# Mutating a minibinder against a bacterial DUF6036 protein

The target is a bacterial DUF6036 domain-containing protein. Its binding site combines an exposed strand edge, the loops around it and a charged patch on the N-terminal helix.

Target sequence: MNRDFSELLRAFNDHKVDYLVVGAHALAAHGHVRATKDLDVWIRPEIENARRTLQALESYGAPLHDLTEKDLAVPGTVFQIGIPPLRIVILTRIDGVEFAVAWQDRLHTNFGNESAWVISLKHLIANKKASGRPQDLVDVQTIEDGLS

Starting design, a minibinder of 74 residues: EKVVSFGEGGNVSFEEAIELYAEHLIRRLKKMKSEKAKRALIRRYARIQRDFYGEEIRRKFLKLAKKRIKEENQ

The binder's first strand pairs with the target strand at V78 and Q80. Its first helix lies along target residues E58 to H65, and its second helix reaches target R3, D4 and E7, the area around Y60, and the loop carrying G82 and I83.

All structures and binding effects here are computed, and none of the binders has been made or assayed.

## Step 1: R to A at position 47

Mutating R to A at position 47 of the starting design is predicted to be strongly deleterious. R47, on the binder's second helix, forms salt bridges with target D4 and E7 and rests against target R3 despite their like charges. Alanine has neither the reach nor the charge for those bridges, and the variant cannot be placed reliably on the target.

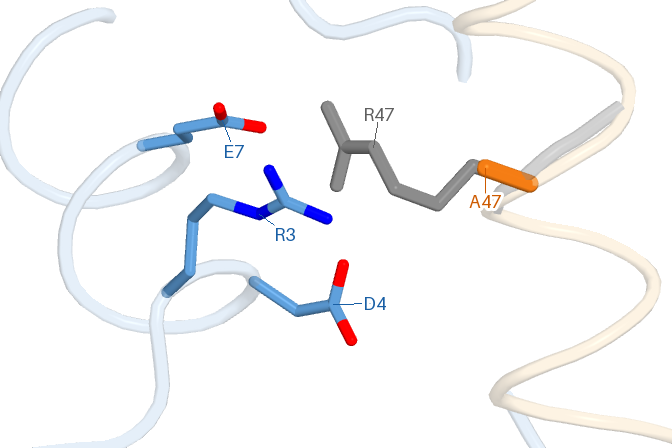
R to A at position 47, overlaid on the earlier design's pose, with the old side chain in gray, the new one in orange and target R3, D4 and E7 in blue. Each close-up shows one of several predicted models, with close polar atoms joined by dashes; the text counts only contacts that most of the models share.

## Step 2: R to H at position 47

R to H at position 47 is expected to reduce affinity sharply relative to the starting design. No dependable binding mode emerges. Histidine can form hydrogen bonds, but it is shorter than arginine and mostly uncharged at neutral pH, so it probably cannot span target D4 and E7.

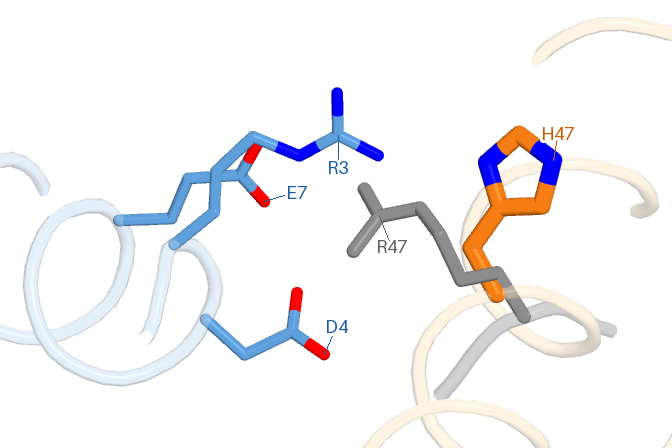
R to H at position 47, beside target R3, D4 and E7.

## Step 3: R to M at position 47

For R to M at position 47, the predicted effect is again strongly deleterious, and the binder's placement is uncertain. Methionine keeps a long, flexible chain that could lie against target R3, but offers no charge to D4 or E7. Length alone appears insufficient.

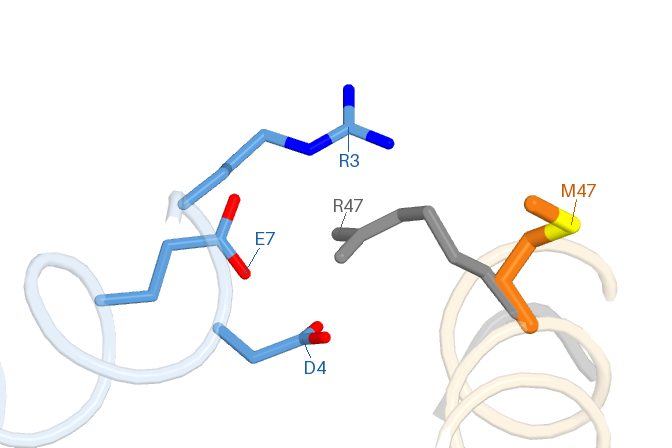
R to M at position 47, overlaid on the earlier design's pose, with target R3, D4 and E7.

## Step 4: R to E at position 47

Changing R to E at position 47 is expected to reduce affinity greatly. Glutamate could in principle pair with target R3, but it would also bring negative charge toward D4 and E7. The complex is poorly defined, which suggests that the acidic residues set the preference here. The starting design remains the best design so far.

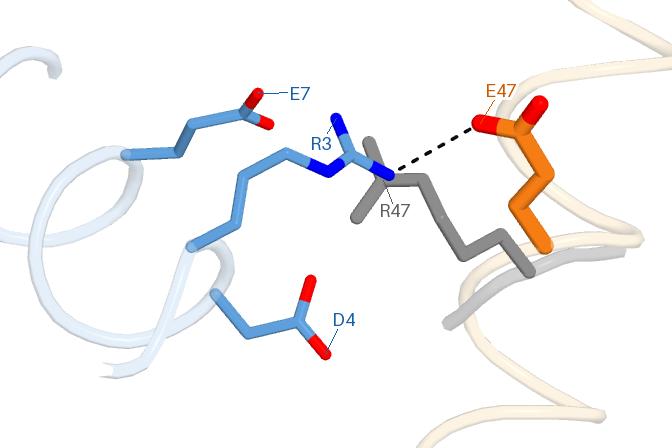
R to E at position 47, near target R3, D4 and E7.

## Step 5: L to Y at position 20

L to Y at position 20 is predicted to be beneficial. On the binder's first helix, L20 touches target H65, whereas Y20 lies against both H65 and P63. Aromatic rings often sit well on proline and histidine, which may explain the gain.

Elsewhere, binder K2 gains a salt bridge and a hydrogen bond with target D66 while losing its backbone bond to G76, and binder V3 meets target V78. Some packing by the second helix loosens. The variant becomes the best design so far.

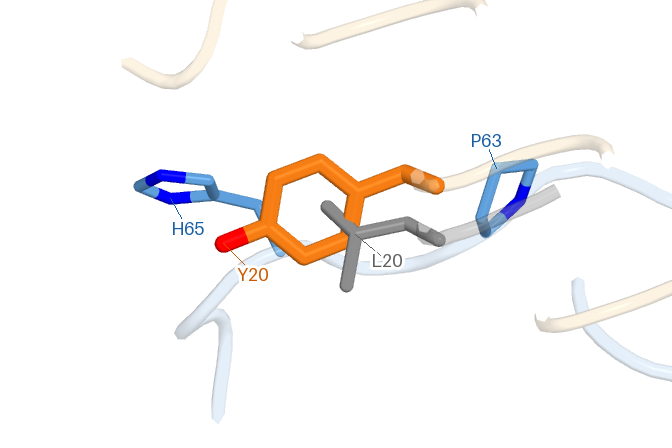
L to Y at position 20, with target P63 and H65.

## Step 6: Positions 5, 21 and 60

Together, S to I at position 5, Y to F at position 21 and K to R at position 60 are predicted to be deleterious, and are not kept. On the binder's strand, I5 still touches target Q80 but lacks the hydrogen bond that S5 makes, and neighbouring binder F6 loses its backbone bond to Q80. F21, on the first helix, extends its contact from target P63 to G61 and A62. Position 60, on the third helix, has no lasting contact either way. Weaker strand pairing is a plausible cause, though no mutation is tested alone.

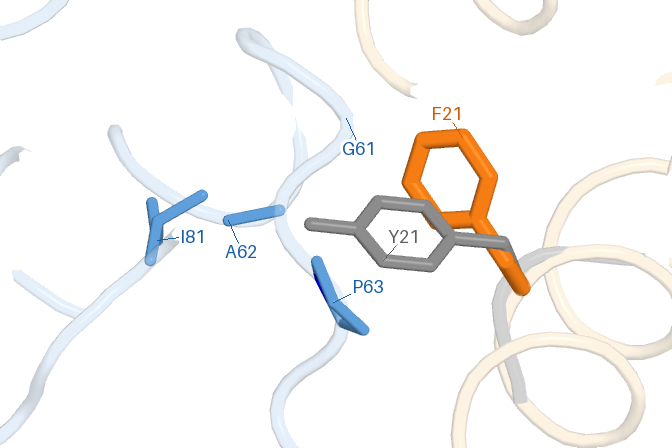
Y to F at position 21, with target G61, A62, P63 and I81.

## Step 7: I to Y at position 48

A large loss of affinity is expected from I to Y at position 48. I48, on the second helix, only grazes target Y60 and G61, yet the tyrosine variant finds no well-defined position on the target. The available space may be too tight for a rigid ring.

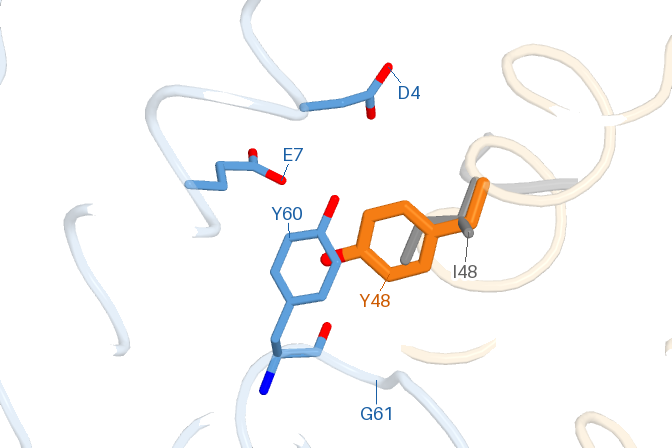
I to Y at position 48, overlaid on the earlier design's pose, with target D4, E7, Y60 and G61.

## Step 8: Positions 4, 5 and 16

Combining V to W at position 4, S to N at position 5 and E to D at position 16 is predicted to be strongly deleterious. Binder W4 keeps the strand pairing, leaves target H65 and reaches D66, D71 and T77. Meanwhile, binder K2 loses its bonds to D66 and its packing against D71, perhaps displaced by the large ring. N5 merely brushes target Q80, without serine's hydrogen bond, and the shorter D16 loses a faint contact with target H65. The new contacts seem not to repay these losses.

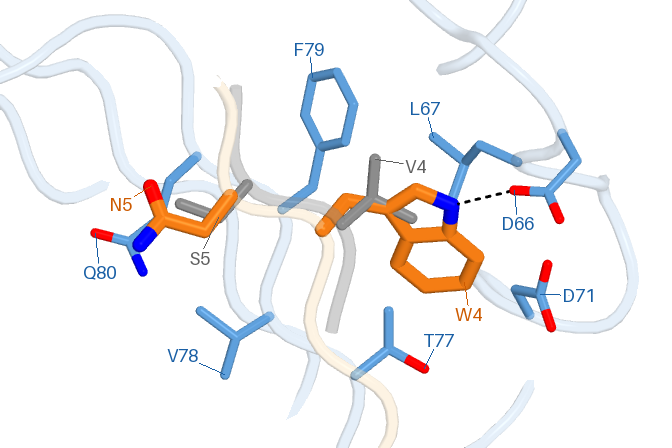
V to W at position 4 and S to N at position 5, with target D66, L67, D71 and T77 to Q80.

## Step 9: Y to W at position 45

Y to W at position 45 is expected to reduce affinity substantially. Either ring, on the second helix, rests against target G61. The losses appear in the binder's strand, where V3 leaves target V78, and S5 and F6 lose their hydrogen bonds to Q80. Since binder I48 and F52 gain packing, the larger ring may tilt the binder at the strand's expense.

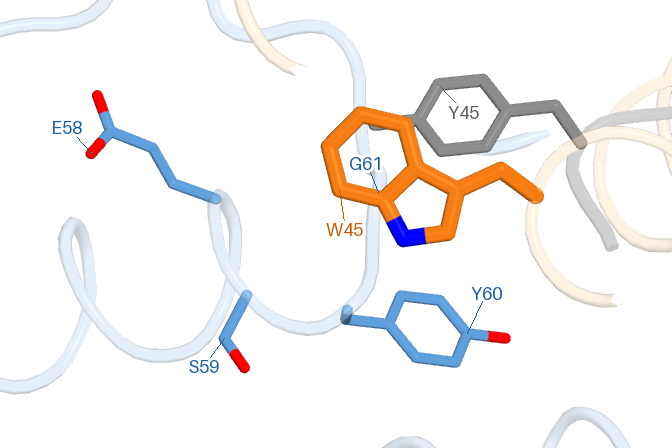
Y to W at position 45, with target E58, S59, Y60 and G61.

## Step 10: Positions 6, 24 and 51

F to Q at position 6, H to F at position 24 and D to Y at position 51 are jointly predicted to be strongly deleterious. In the best design so far, F6 covers target P63, H65 and I81, H24 hydrogen bonds to target E58, and D51 sits by target D4. The variant removes a hydrophobic ring from the strand and puts bulky rings at both polar sites. It yields no trustworthy complex, and this step cannot separate their effects.

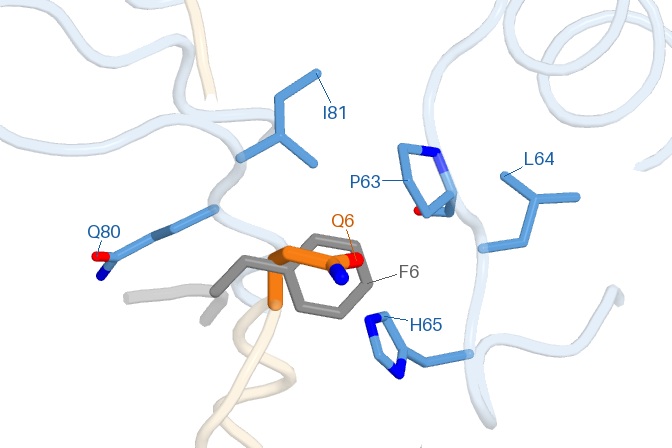
F to Q at position 6, with target P63, L64, H65, Q80 and I81.

## Step 11: Y to F at position 45

Y to F at position 45 is predicted to be deleterious, though less so than tryptophan. F45 keeps the contact with target G61, while binder F6 and H24 gain hydrogen bonds to the backbone of target G82 and E58, respectively. The contacts do not explain the cost of removing the hydroxyl. Y45 stays.

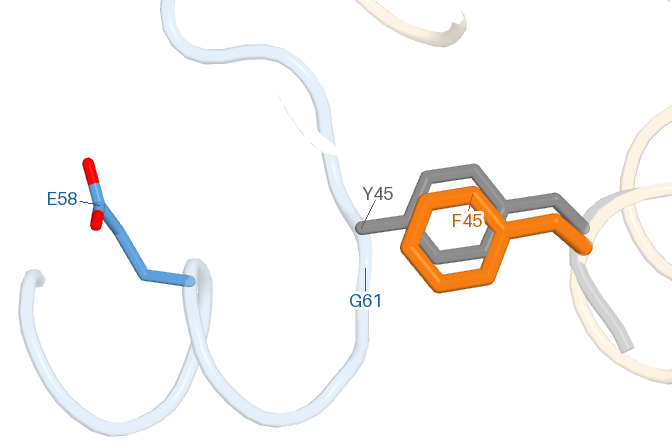
Y to F at position 45, with target E58 and G61.

## Step 12: Positions 1, 51 and 52

With E to M at position 1, D to N at position 51 and F to I at position 52, affinity is expected to fall steeply, and the binding mode becomes uncertain. Methionine cannot keep binder E1's salt bridge to target R93. F52, on the second helix, nestles among target residues including I81, L86 and I88, a hydrophobic patch that isoleucine may fill poorly. N51 removes a like charge near target D4, but any benefit is hidden in the combination.

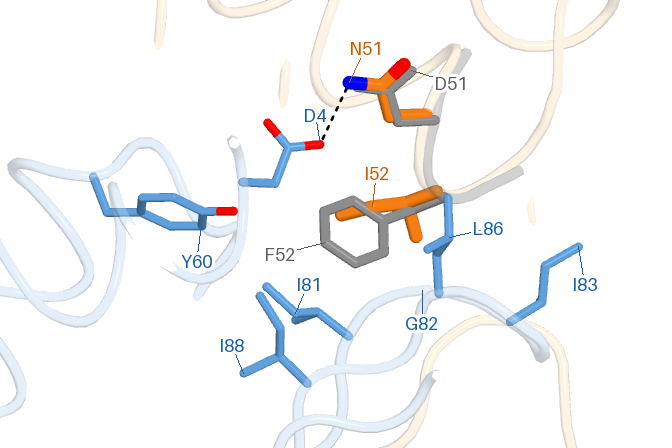
F to I at position 52 and D to N at position 51, with target D4, Y60, I81, G82, I83, L86 and I88.

## Step 13: H to F at position 24

On its own, H to F at position 24 is predicted to be strongly deleterious. Binder H24 lies against target G61 and P63 and hydrogen bonds to E58. Phenylalanine is larger and cannot form that bond, which may be why no convincing complex results. This mutation would be enough to account for step 10, although the others there may also do harm.

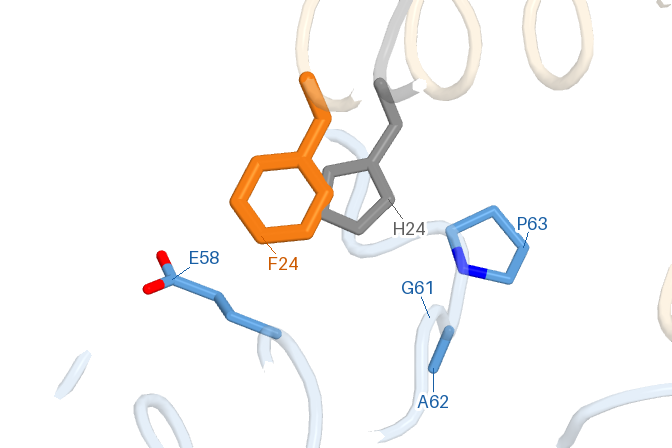
H to F at position 24, with target E58, G61, A62 and P63.

## Step 14: Positions 20, 44 and 66

Y to L at position 20, R to K at position 44 and K to R at position 66 are together expected to enhance affinity greatly. The restored L20 now touches both target P63 and H65, as tyrosine does. On the second helix, K44 keeps the hydrogen bond to the backbone of target Y60 but gives up arginine's packing there and its salt bridge to E7. Position 66, on the third helix, makes no persistent contact before or after. Binder E16 gains a hydrogen bond to target H65.

These contacts do not readily explain so large a gain. With position 20 reverted, the advantage over the starting design belongs to K44, R66 or both. This variant is the new best design so far.

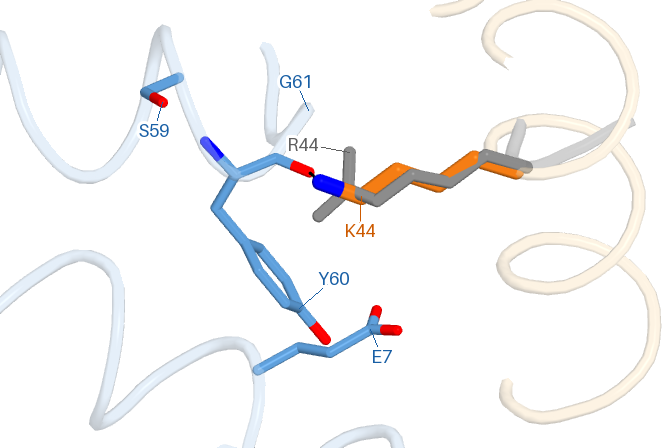
R to K at position 44, with target E7, S59, Y60 and G61.

## Step 15: I to M at position 48

I to M at position 48 is predicted to be beneficial and is carried forward. Where isoleucine only skims target Y60 and G61, methionine settles against both. Its flexible, unbranched chain can probably adapt to a gap that the tyrosine of step 7 cannot fit. Binder K2 also gains contact with target T77, while binder F6 loses contact with target F79.

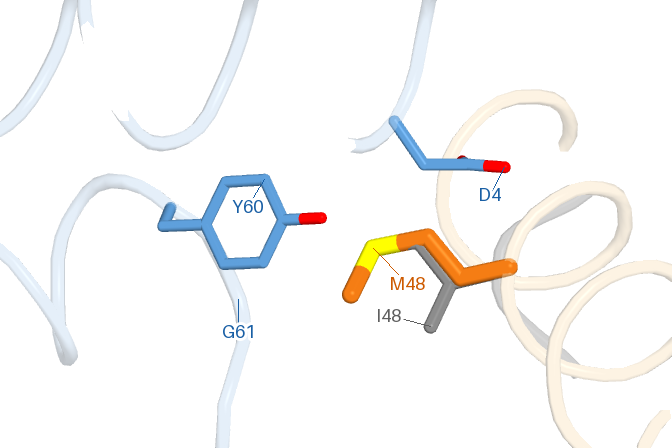
I to M at position 48, with target D4, Y60 and G61.

## Step 16: Positions 3, 4 and 12

V to M at position 3, V to Y at position 4 and V to Y at position 12 are expected, as a set, to reduce affinity. Each adds contacts: M3 reaches target Q80, Y4 hydrogen bonds to target D71 and the backbone of D66, and Y12, in a binder loop, also bonds to D66. However, binder K2 loses its salt bridge to D66, and S5 its hydrogen bond to Q80. As in step 8, a large ring at position 4 may compete with K2, though neither step isolates it. The mutations are dropped.

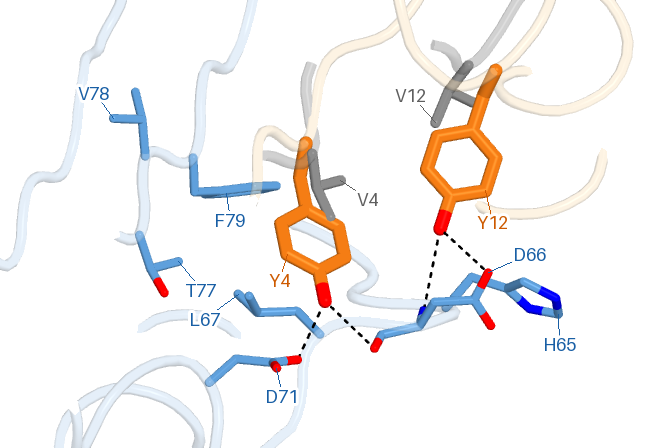
V to Y at positions 4 and 12, with target H65, D66, L67, D71, T77, V78 and F79.

## Step 17: Positions 2, 24 and 51

The combination of K to H at position 2, H to V at position 24 and D to V at position 51 is predicted to be strongly deleterious. Binder H2 hydrogen bonds to target D66 but lacks lysine's salt bridges to D66 and D71. V24 still touches target G61 and P63 but loses E58, and nearby binder R28 loses its bond to the E58 backbone. V51 trades a like-charge contact with target D4 for packing against L86, which apparently cannot offset the lost polar interactions.

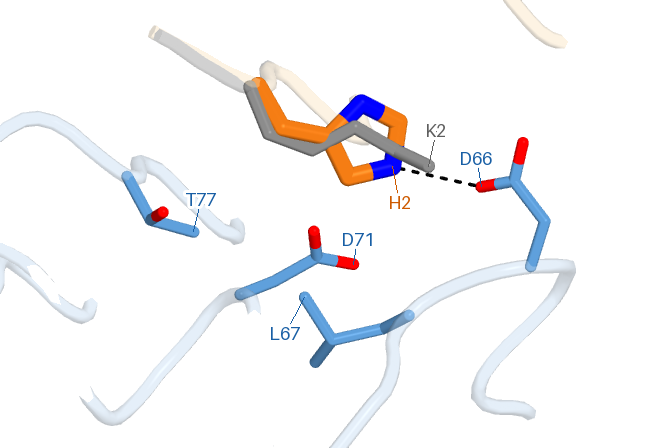
K to H at position 2, with target D66, L67, D71 and T77.

## Step 18: R to T at position 47

R to T at position 47 is expected to reduce affinity severely. R47 still bridges target D4 and E7 in the best design so far, and short, neutral threonine leaves the binder without a reliable placement. The gains at other positions do not appear to relieve the dependence on this arginine.

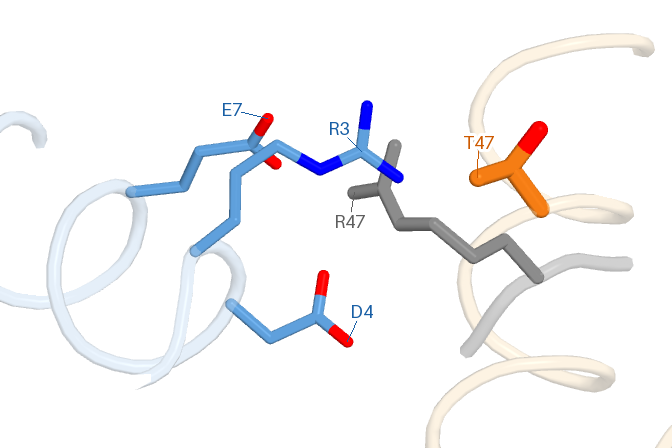
R to T at position 47, with target R3, D4 and E7.

## The final design

The best design overall comes from step 15. It differs from the start by R to K at position 44, I to M at position 48 and K to R at position 66. Its interface is modelled with confidence, and its predicted binding is much better than that of the starting design.

Final sequence: EKVVSFGEGGNVSFEEAIELYAEHLIRRLKKMKSEKAKRALIRKYARMQRDFYGEEIRRKFLKLARKRIKEENQ

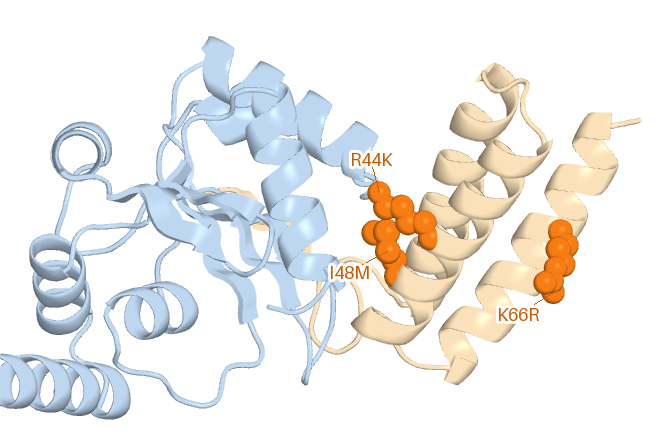
The final complex, with the target in pale blue, the binder in pale orange and the side chains that differ from the start as orange spheres.

## What this target wants from a binder

On the second helix, the predictions favor arginine at position 47, facing target D4 and E7, and flexible methionine at position 48, against target Y60 and G61. Tyrosine is preferred to the other rings tried at position 45. F52 covers the hydrophobic patch at target I81, L86 and I88, although it is never tested alone. K44 and R66 are favored as a pair, for reasons that remain unclear.

On the first helix, the favored design has histidine at position 24 to bond with target E58, while either leucine or tyrosine at position 20 can cover target P63 and H65. Its strand pairs with target V78 and Q80. Evidence from combined mutations points to lysine at position 2 for target D66 and D71, compact valine at 4, serine at 5 and phenylalanine at 6.

The predictions argue against removing or reversing the charge at position 47, and against phenylalanine at 24, tryptophan at 45 or tyrosine at 48. They also disfavor larger strand side chains whose added contacts come at the cost of existing salt bridges and hydrogen bonds.